Designing a nanobody against an anti-sigma factor antagonist

The target is an anti-sigma factor antagonist from Actinomycetes: MNLNVSTHAHHAVVRPEGRLTASGAPRLKQAIKKLIDDGNPRIVVDLAQTEFIDSSGLGALIGGLKAARLAEGDLRLAAASDSVKSVLKLTSLDRVLRDHPTVEAAFGDG

The starting binder is a 125-residue nanobody (VHH): DVQLVESGGGLVQPGGSLRLSCAASGFTFGDAILGWFRQAPGKEREFIGAIRWSDGSTYYADSEQGRFTISRDNSKNTLYLQMNSLRPEDTAVYYCAKLEVDISDDGVRFEAKYWGQGTLVTVSS

Modelled complex:
């Protein structure tokens, strides 16, 4: 799993590429924590290149959401595939981890 | 009482296909999550995948290679596992289960609360 991180004026973007599973979830958790610690608590997880997600990947997203909200920000999703959306529905996490069509839409201006 | 009864197991040649069924009863189906596991000889039970009954959304284990498909039939209260391109290493007892989802910062766990008795699938020449 490759992980791309960028920071912008009003949010940060983390893009996992490939399979977000036990082998990659710790990197995502660490990247999100670092962004929050560096003062970027408004985070978009860009799922456009995420082919698969398992329970460990979902845990990283939930942990990131909690950490971002504690830092008075938020964590939002963008561009999830139908398979990733199905996993979010199955776990009922679609109720707390809303998917947006684009990164630009995630924080309300899209 | 929750009851889960698997059927459809048997002997199949490598490369073949088999559909397993799990007749389910004794609980409110609604948002229930059901799943399939298997246990090869001498190994621990291995999660295959799960389905949410209400909307049919599915989740498969990372080790799954796309050869297995989980579905359900609301009118028959039956869960299915379609297995294609079977290999000798797919030989196992297959179990259906009623699951609960535990969500934490460390991950999402699918815990089987009720198990069926299992059905044996043997893949051999």
């Amino acid at each position: 799993m490759n992980l791309n991180v960028s920071t912008h004026a009003h949010h940060a973007v983390v893009r996992p590429e490939g399979r977000l599973t036990a082998s990659g979830a710790p990197r995502l958790k660490q990247a999100i924590k670092k962004l929050i610690d560096d003062g970027n608590p408004r985070i978009v997880v860009d799922l456009a290149q995420t082919e698969f997600i398992d329970s460990s990947g979902l845990g990283a997203l939930i942990g990131g959401l909690k950490a971002a909200r504690l830092a008075e920000g938020d964590l939002r999703l963008a561009a999830a595939s139908d398979s990733v959306k199905s996993v979010l529905k199955l776990t009922s996490l679609d109720r707390v981890l809303r998917d947006h069509p684009t990164v630009e839409a995630a924080f309300g201006d899209g | 009482d929750v009851q889960l009864v698997e059927s459809g197991g048997g002997l199949v040649q490598p490369g073949g296909s088999l559909r397993l069924s799990c007749a389910a009863s004794g609980f409110t189906f609604g948002d229930a999550i059901l799943g399939w596991f298997r246990q090869a000889p001498g190994k621990e039970r291995e999660f295959i995948g799960a389905i949410r009954w209400s909307d049919g959304s599915t989740y498969y284990a990372d080790s799954e290679q796309g050869r297995f498909t989980i579905s359900r039939d609301n009118s028959k209260n039956t869960l299915y596992l379609q297995m294609n391109s079977l290999r000798p290493e797919d030989t196992a007892v297959y179990y259906c289960a009623k699951l609960e989802v535990d969500i934490s910062d460390d991950g999402v766990r699918f815990e089987a609360k009720y198990w069926g008795q299992g059905t044996l699938v043997t893949v051999s020449s």

The site includes two helical stretches of the target, S55 to K66 and S86 to L93, and nearby loop residues such as R19, F52 and D54. At the start, the binder's CDR2 lies mainly against the second stretch, while CDR3 reaches both. Residues are numbered sequentially along each chain, not by an antibody scheme.

All structures and binding outcomes here are computed, not measured. Each trial changes the current lead, meaning the best design so far, and is compared with it.

1. Q: Do R to K at position 52 and T to S at position 58 favour binding or disfavour it? A: They favour it in the prediction, and both enter the current lead. In CDR2, K52 keeps arginine's contact with target L90 and its hydrogen bonds to target S92 and the K89 backbone, but loses the bond to the L90 backbone. S58, like threonine, bonds to target S86 through its own backbone. These contacts do not explain the gain.

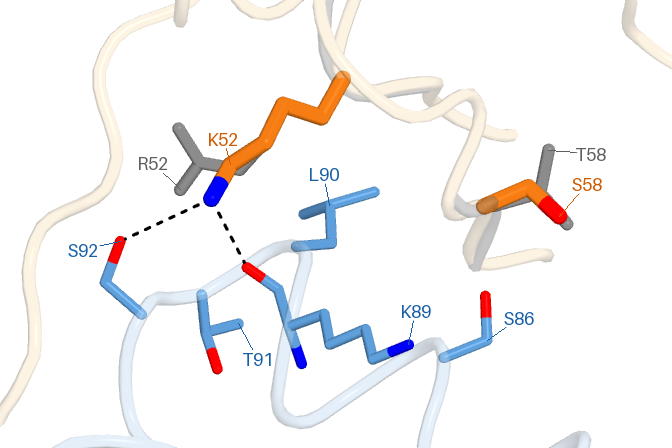
R to K at 52 and T to S at 58, with old side chains gray, new ones orange, and target residues including S86, K89, L90 and S92 blue. Here and below, any dashes link polar atoms that lie close in one sampled model; the text counts only contacts that most of the models share.

2. Q: Do I to T at position 103 and D to M at position 106 make this a weaker binder? A: No, a stronger one is predicted, and both CDR3 changes carry forward. T103 still rests against target L93 but gives up I62 and T91. M106 grazes target G59, where aspartate has no steady contact. Binder Y59 and V108 gain packing on target L90 and T91 respectively, though V108 loses a backbone-to-backbone bond with target S55. Better packing nearby may outweigh the losses.

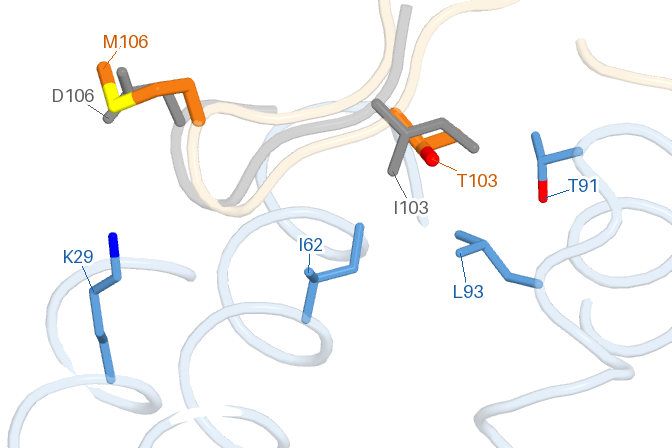
I to T at 103 and D to M at 106, with target K29, I62, T91 and L93.

3. Q: What is the binding outcome of T to N at position 103 and V to K at position 108? A: A large predicted reduction, with no reliable bound arrangement. In the current lead, T103 meets target L93, and V108 nestles against target S55, L58 and T91. A long, charged lysine plausibly suits that partly nonpolar spot poorly, although asparagine may also contribute.

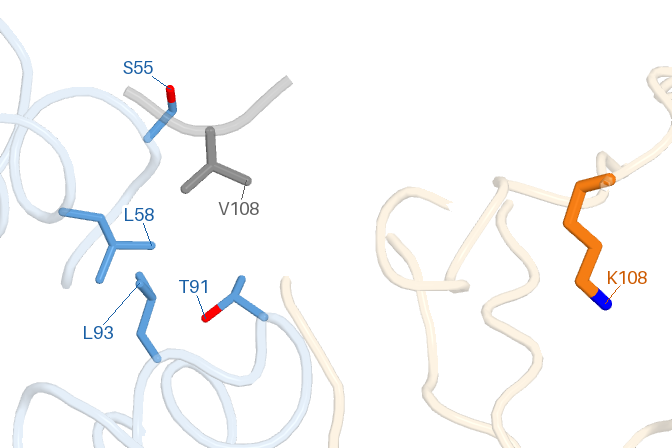
V to K at 108, overlaid on the earlier pose, with target S55, L58, T91 and L93.

4. Q: Is the variant with Y to K at position 59 and G to H at position 107 predicted to bind more strongly? A: No, it appears to bind far more weakly, and its placement is uncertain. Binder Y59 spreads across target D54, V87 and L90 and hydrogen-bonds to the S55 backbone, a role lysine is unlikely to fill. Histidine adds bulk where binder G107 skims target S55 and G59.

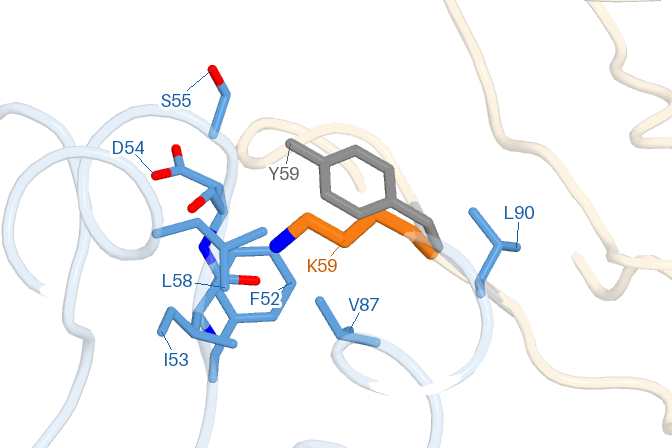
Y to K at 59, overlaid on the earlier pose, with target D54, S55, V87 and L90.

5. Q: Which binds more tightly, the current lead or its variant with S to A at position 58 and G to Y at position 107? A: The current lead, by a wide predicted margin. The variant cannot be placed with confidence. Alanine could in principle keep the backbone bond from binder S58 to target S86, so suspicion falls more on a tyrosine ring crowding target S55 and G59.

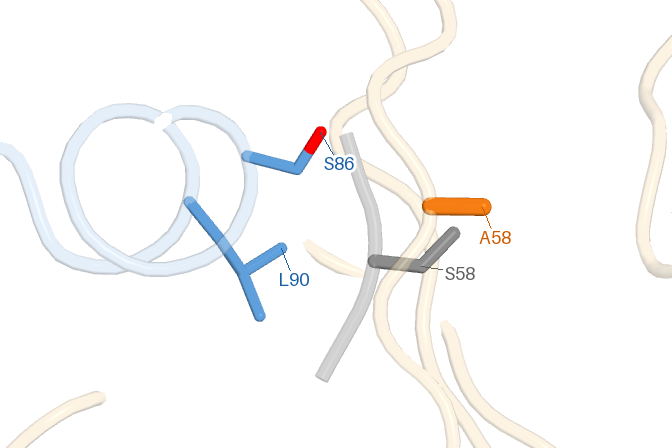
S to A at 58, with target S86 and L90.

6. Q: Do T to M at position 103 and S to L at position 104 favour binding or disfavour it? A: They strongly disfavour it in the model, which yields no dependable complex. Binder T103 lies against target L93, and S104 brushes target G59 and I62. Larger nonpolar side chains look reasonable beside leucine and isoleucine, but these may not fit the way CDR3 sits.

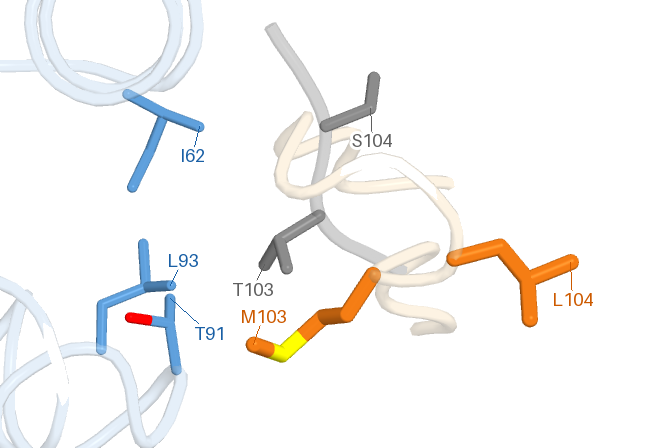
T to M at 103 and S to L at 104, with target I62, T91 and L93.

7. Q: Do A to S at position 50 and G to R at position 107 make this a weaker binder? A: Yes, a far weaker one is predicted, with no trustworthy pose. A50 in CDR2 only grazes target L90, as G107 does target S55 and G59. Light contact need not mean spare room, and glycine may permit a loop shape that arginine cannot.

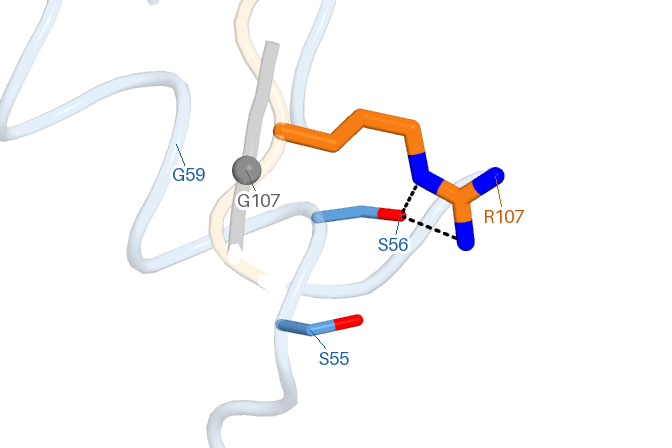
G to R at 107, with target S55, S56 and G59.

8. Q: What is the binding outcome of V to Q at position 101 and S to F at position 104? A: A steep computed reduction, leaving the binder's position unclear. In CDR3, V101 lightly touches target T91, and S104 lies at the edge of target G59 and I62. Such slight contacts do not explain so large a loss.

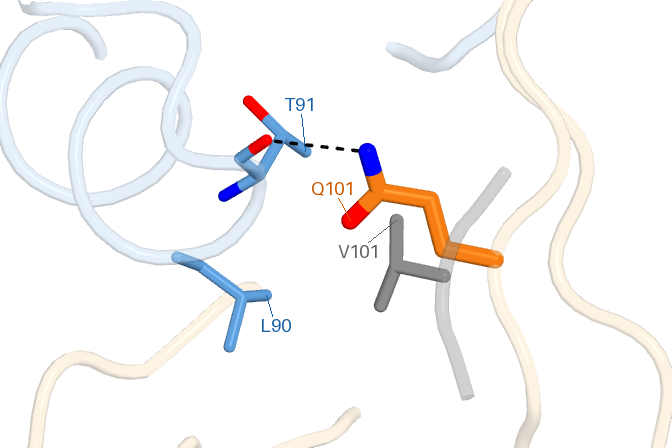
V to Q at 101, with target L90 and T91.

9. Q: Is the variant with D to L at position 55 and S to R at position 58 predicted to bind more strongly? A: No, it appears to bind more weakly. Binder D55 forms a salt bridge with target K89, which the uncharged leucine merely brushes. R58 keeps the backbone bond to target S86. Binder K52 gains a hydrogen bond to target S92, but binder S57 loses its bond to the target's L90 backbone, and framework D62 loses a backbone bond to target R19 and contact with T21. Together these losses plausibly account for the decline.

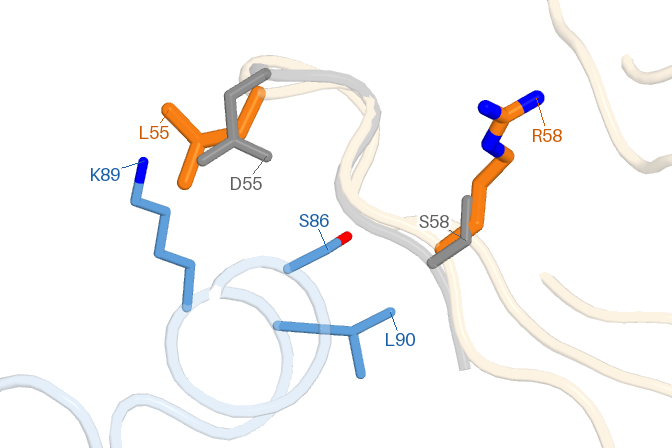
D to L at 55 and S to R at 58, with target S86, K89 and L90.

10. Q: Which binds more tightly, the current lead or its variant with K to Y at position 52 and D to Y at position 105? A: The current lead is predicted to, by far, and the variant has no convincing fit. Binder K52 hydrogen-bonds to the target's K89 backbone and leans on L90, while binder D105 meets target I62. Bulky rings may be hard to accommodate at either place.

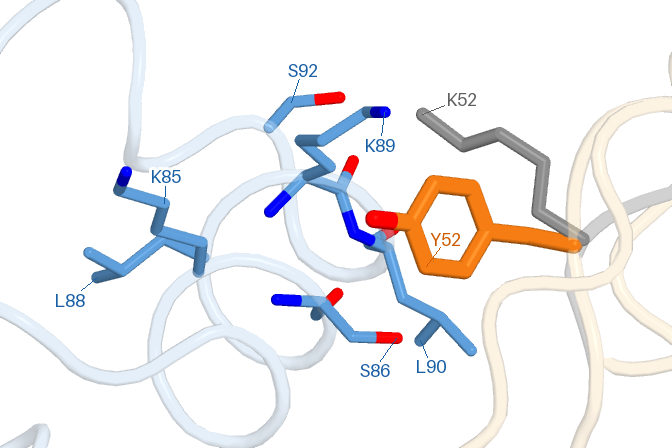
K to Y at 52, overlaid on the earlier pose, with target K89, L90 and S92.

11. Q: Do S to T at position 58 and G to F at position 107 favour binding or disfavour it? A: They heavily disfavour predicted binding, and no reliable complex emerges. Threonine at 58 bonds to target S86 in the starting design, so the likelier trouble is phenylalanine replacing glycine beside target S55 and G59.

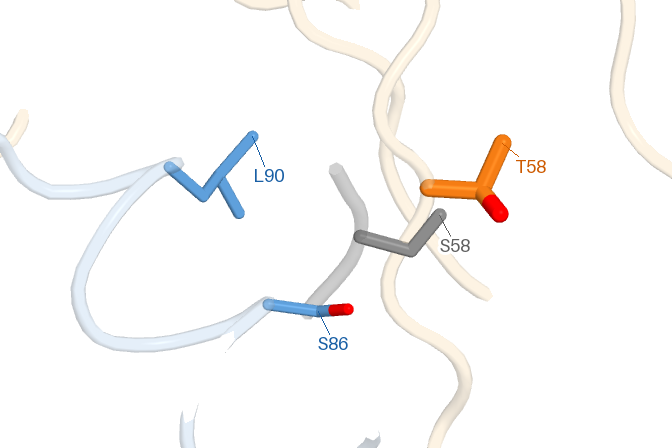
S to T at 58, with target S86 and L90.

12. Q: Do I to Y at position 33 and S to D at position 104 make this a weaker binder? A: No, a far stronger one is predicted, and it becomes the current lead. In CDR1, I33 only just reaches target L90, whereas Y33 presses against it and hydrogen-bonds to its backbone. Tyrosine's ring and hydroxyl seem well matched to a nonpolar side chain beside accessible backbone. D104, like serine, only brushes target G59 and I62. Binder S57, Y59 and D105 also gain packing on target K89, S55 and K66 respectively. The contacts point toward tyrosine, but the gain belongs to the pair.

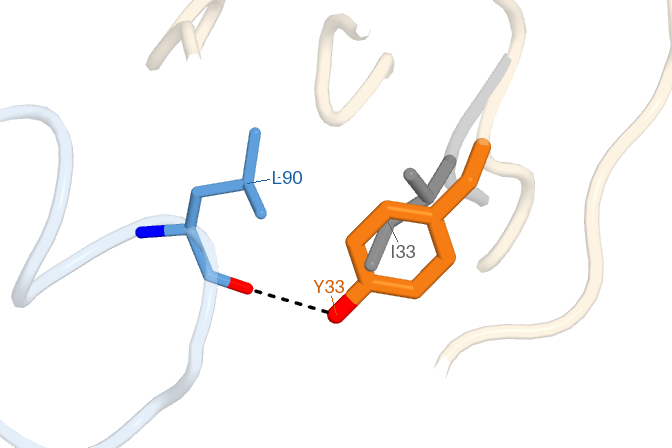
I to Y at 33, with target L90.

13. Q: What is the binding outcome of T to Y at position 103 and F to L at position 110? A: A large modelled reduction, without a credible pose. F110 in CDR3 is among the binder side chains gathered around target L90, and leucine may cover it less well. Tyrosine may also be too large for threonine's place against target L93.

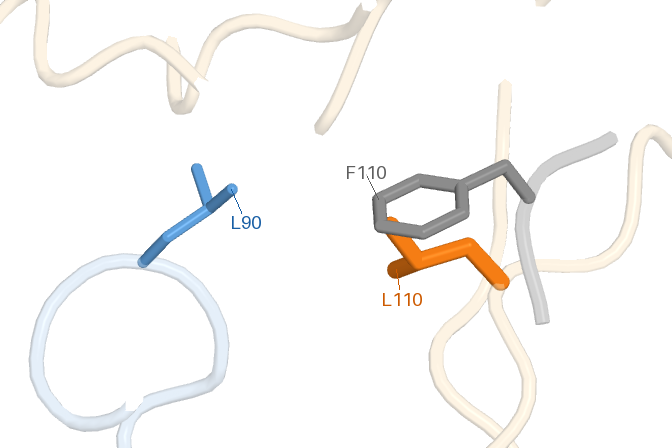
F to L at 110, with target L90.

14. Q: Is the variant with D to K at position 55 and Y to T at position 59 predicted to bind more strongly? A: No, it appears far weaker, and its bound position is unresolved. Binder D55 lightly touches target K89, so lysine would bring like charges together. Threonine is probably too short to replace tyrosine across target D54, S55, V87 and L90.

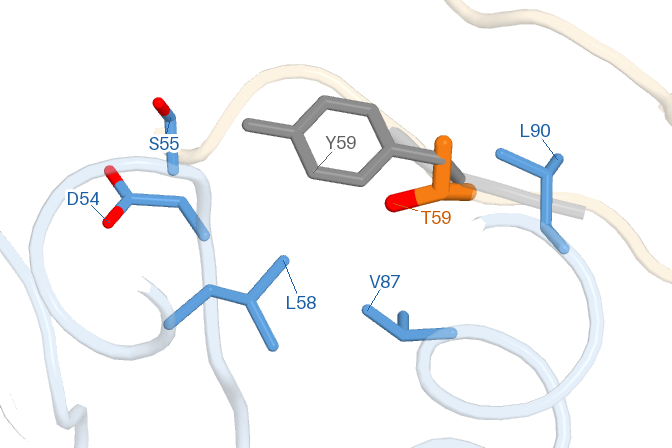
Y to T at 59, overlaid on the earlier pose, with target D54, S55, V87 and L90.

15. Q: Which binds more tightly, the current lead or its variant with D to V at position 104 and M to H at position 106? A: The current lead, by a large computed margin, while the variant lacks a dependable pose. Binder D104 skims target G59 and I62, and M106 skims target S55 and G59. These faint contacts leave the result unexplained.

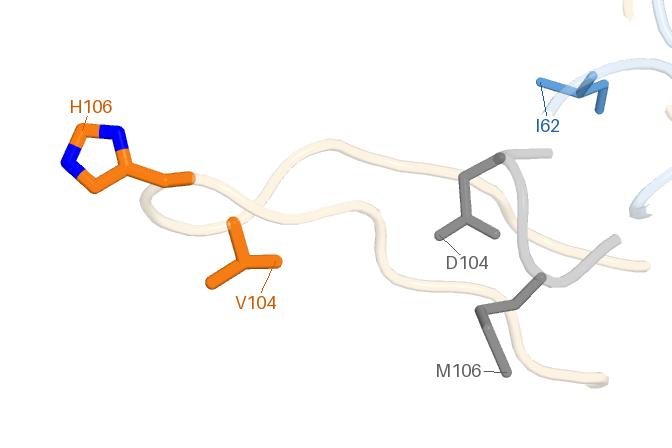
D to V at 104 and M to H at 106, overlaid on the earlier pose, with target I62.

16. Q: Do S to T at position 58 and Y to N at position 59 favour binding or disfavour it? A: They sharply disfavour it in the prediction, which cannot place the binder securely. Threonine should still allow the backbone bond to target S86. Asparagine can form hydrogen bonds but lacks the broad ring that covers target V87 and L90, which is probably the greater loss.

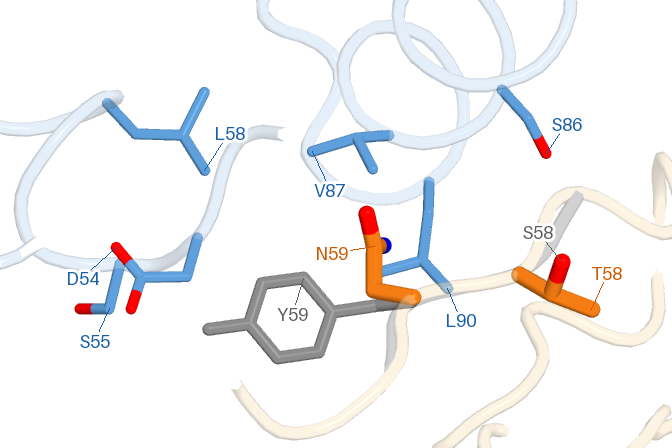
S to T at 58 and Y to N at 59, overlaid on the earlier pose, with target S55, S86, V87 and L90.

17. Q: Do S to N at position 58 and G to K at position 107 make this a weaker binder? A: Yes, much weaker as modelled, with no clear bound arrangement. Binder S58 bonds to target S86 through backbone atoms that asparagine shares. Every replacement of binder G107 accompanies a large loss, suggesting little room beside target S55 and G59, although none is tested alone.

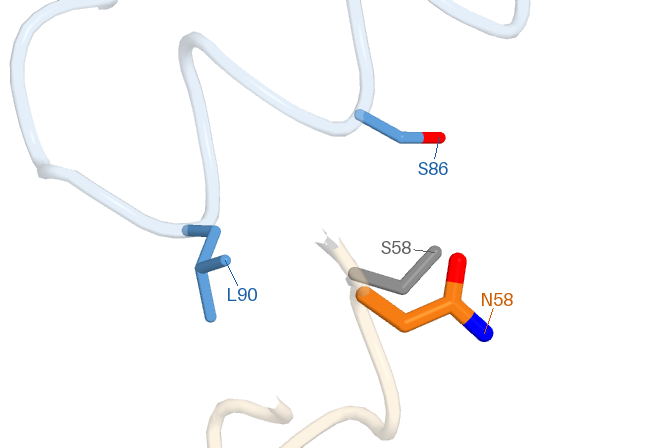
S to N at 58, with target S86 and L90.

18. Q: What is the binding outcome of Y to F at position 33 and S to I at position 58? A: A large predicted reduction, and an uncertain complex. Phenylalanine keeps the ring but lacks the hydroxyl for bonding to the target's L90 backbone. That suggests the bond matters, though a branched isoleucine beside target S86 could also be responsible.

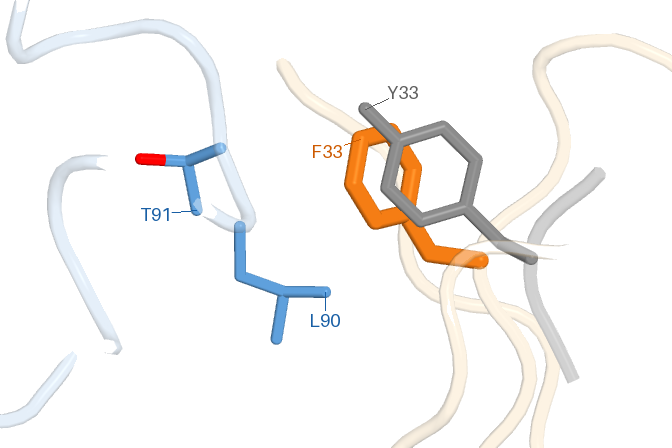
Y to F at 33, with target L90 and T91.

19. Q: Is the variant with M to L at position 106 and V to K at position 108 predicted to bind more strongly? A: No, it appears to bind far more weakly, with no reliable placement. Leucine is a mild substitute where binder M106 only grazes target S55 and G59. As in trial 3, the likelier problem is lysine's length and charge where valine fits against target S55, L58 and T91.

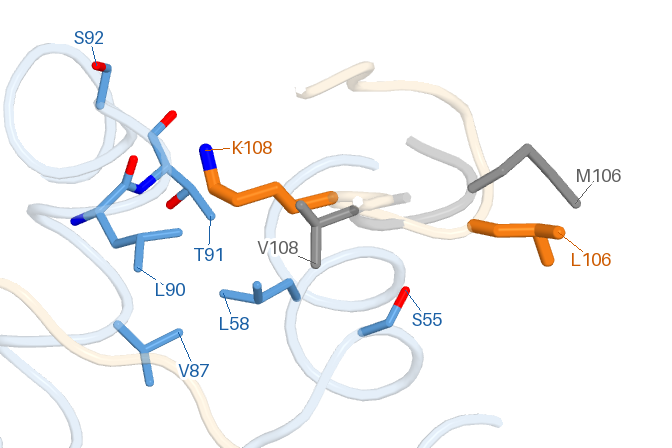
M to L at 106 and V to K at 108, overlaid on the earlier pose, with target S55, L58 and T91.

The best design overall comes from trial 12: DVQLVESGGGLVQPGGSLRLSCAASGFTFGDAYLGWFRQAPGKEREFIGAIKWSDGSSYYADSEQGRFTISRDNSKNTLYLQMNSLRPEDTAVYYCAKLEVDTDDMGVRFEAKYWGQGTLVTVSS

It carries Y33, K52, S58, T103, D104 and M106. Its modelled interface is confident, and it is predicted to bind far better than the starting design.

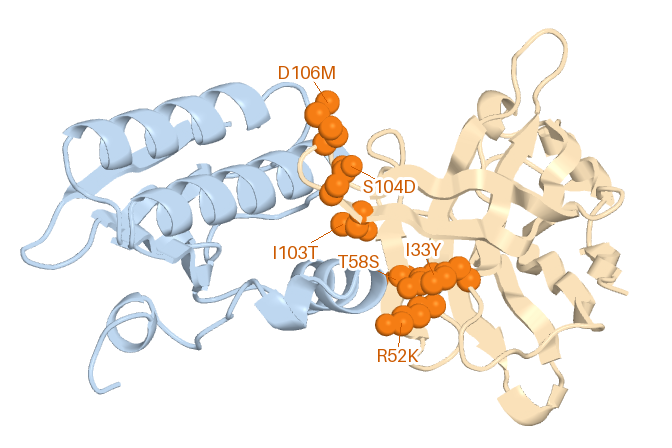
The whole final complex, with the target pale blue, the binder pale orange, and side chains that differ from the start as orange spheres.

The predictions favour a binder that surrounds target L90 and hydrogen-bonds to the backbone there. Binder Y33, K52, S57, Y59 and F110 all contact that leucine, and the first three also bond to the backbone of target K89 or L90. Tyrosine appears to suit positions 33 and 59 by supplying both a ring and a hydroxyl, alongside a flexible lysine at 52, small serines at 57 and 58, and an aromatic ring at 110.

In CDR3, the favoured pattern is a compact threonine at 103 against target L93, glycine at 107, and a small nonpolar side chain at 108 against target L58 and T91. Acidic side chains at binder positions 62 and 105 form salt bridges with target R19 and K66 respectively.

The predictions argue against bulky residues at 107, lysine at 108, losing either tyrosine, nonpolar residues at 104, and giving up the binder's aspartate at 55 near target K89. Because every trial pairs two changes, each preference for a single position remains an inference.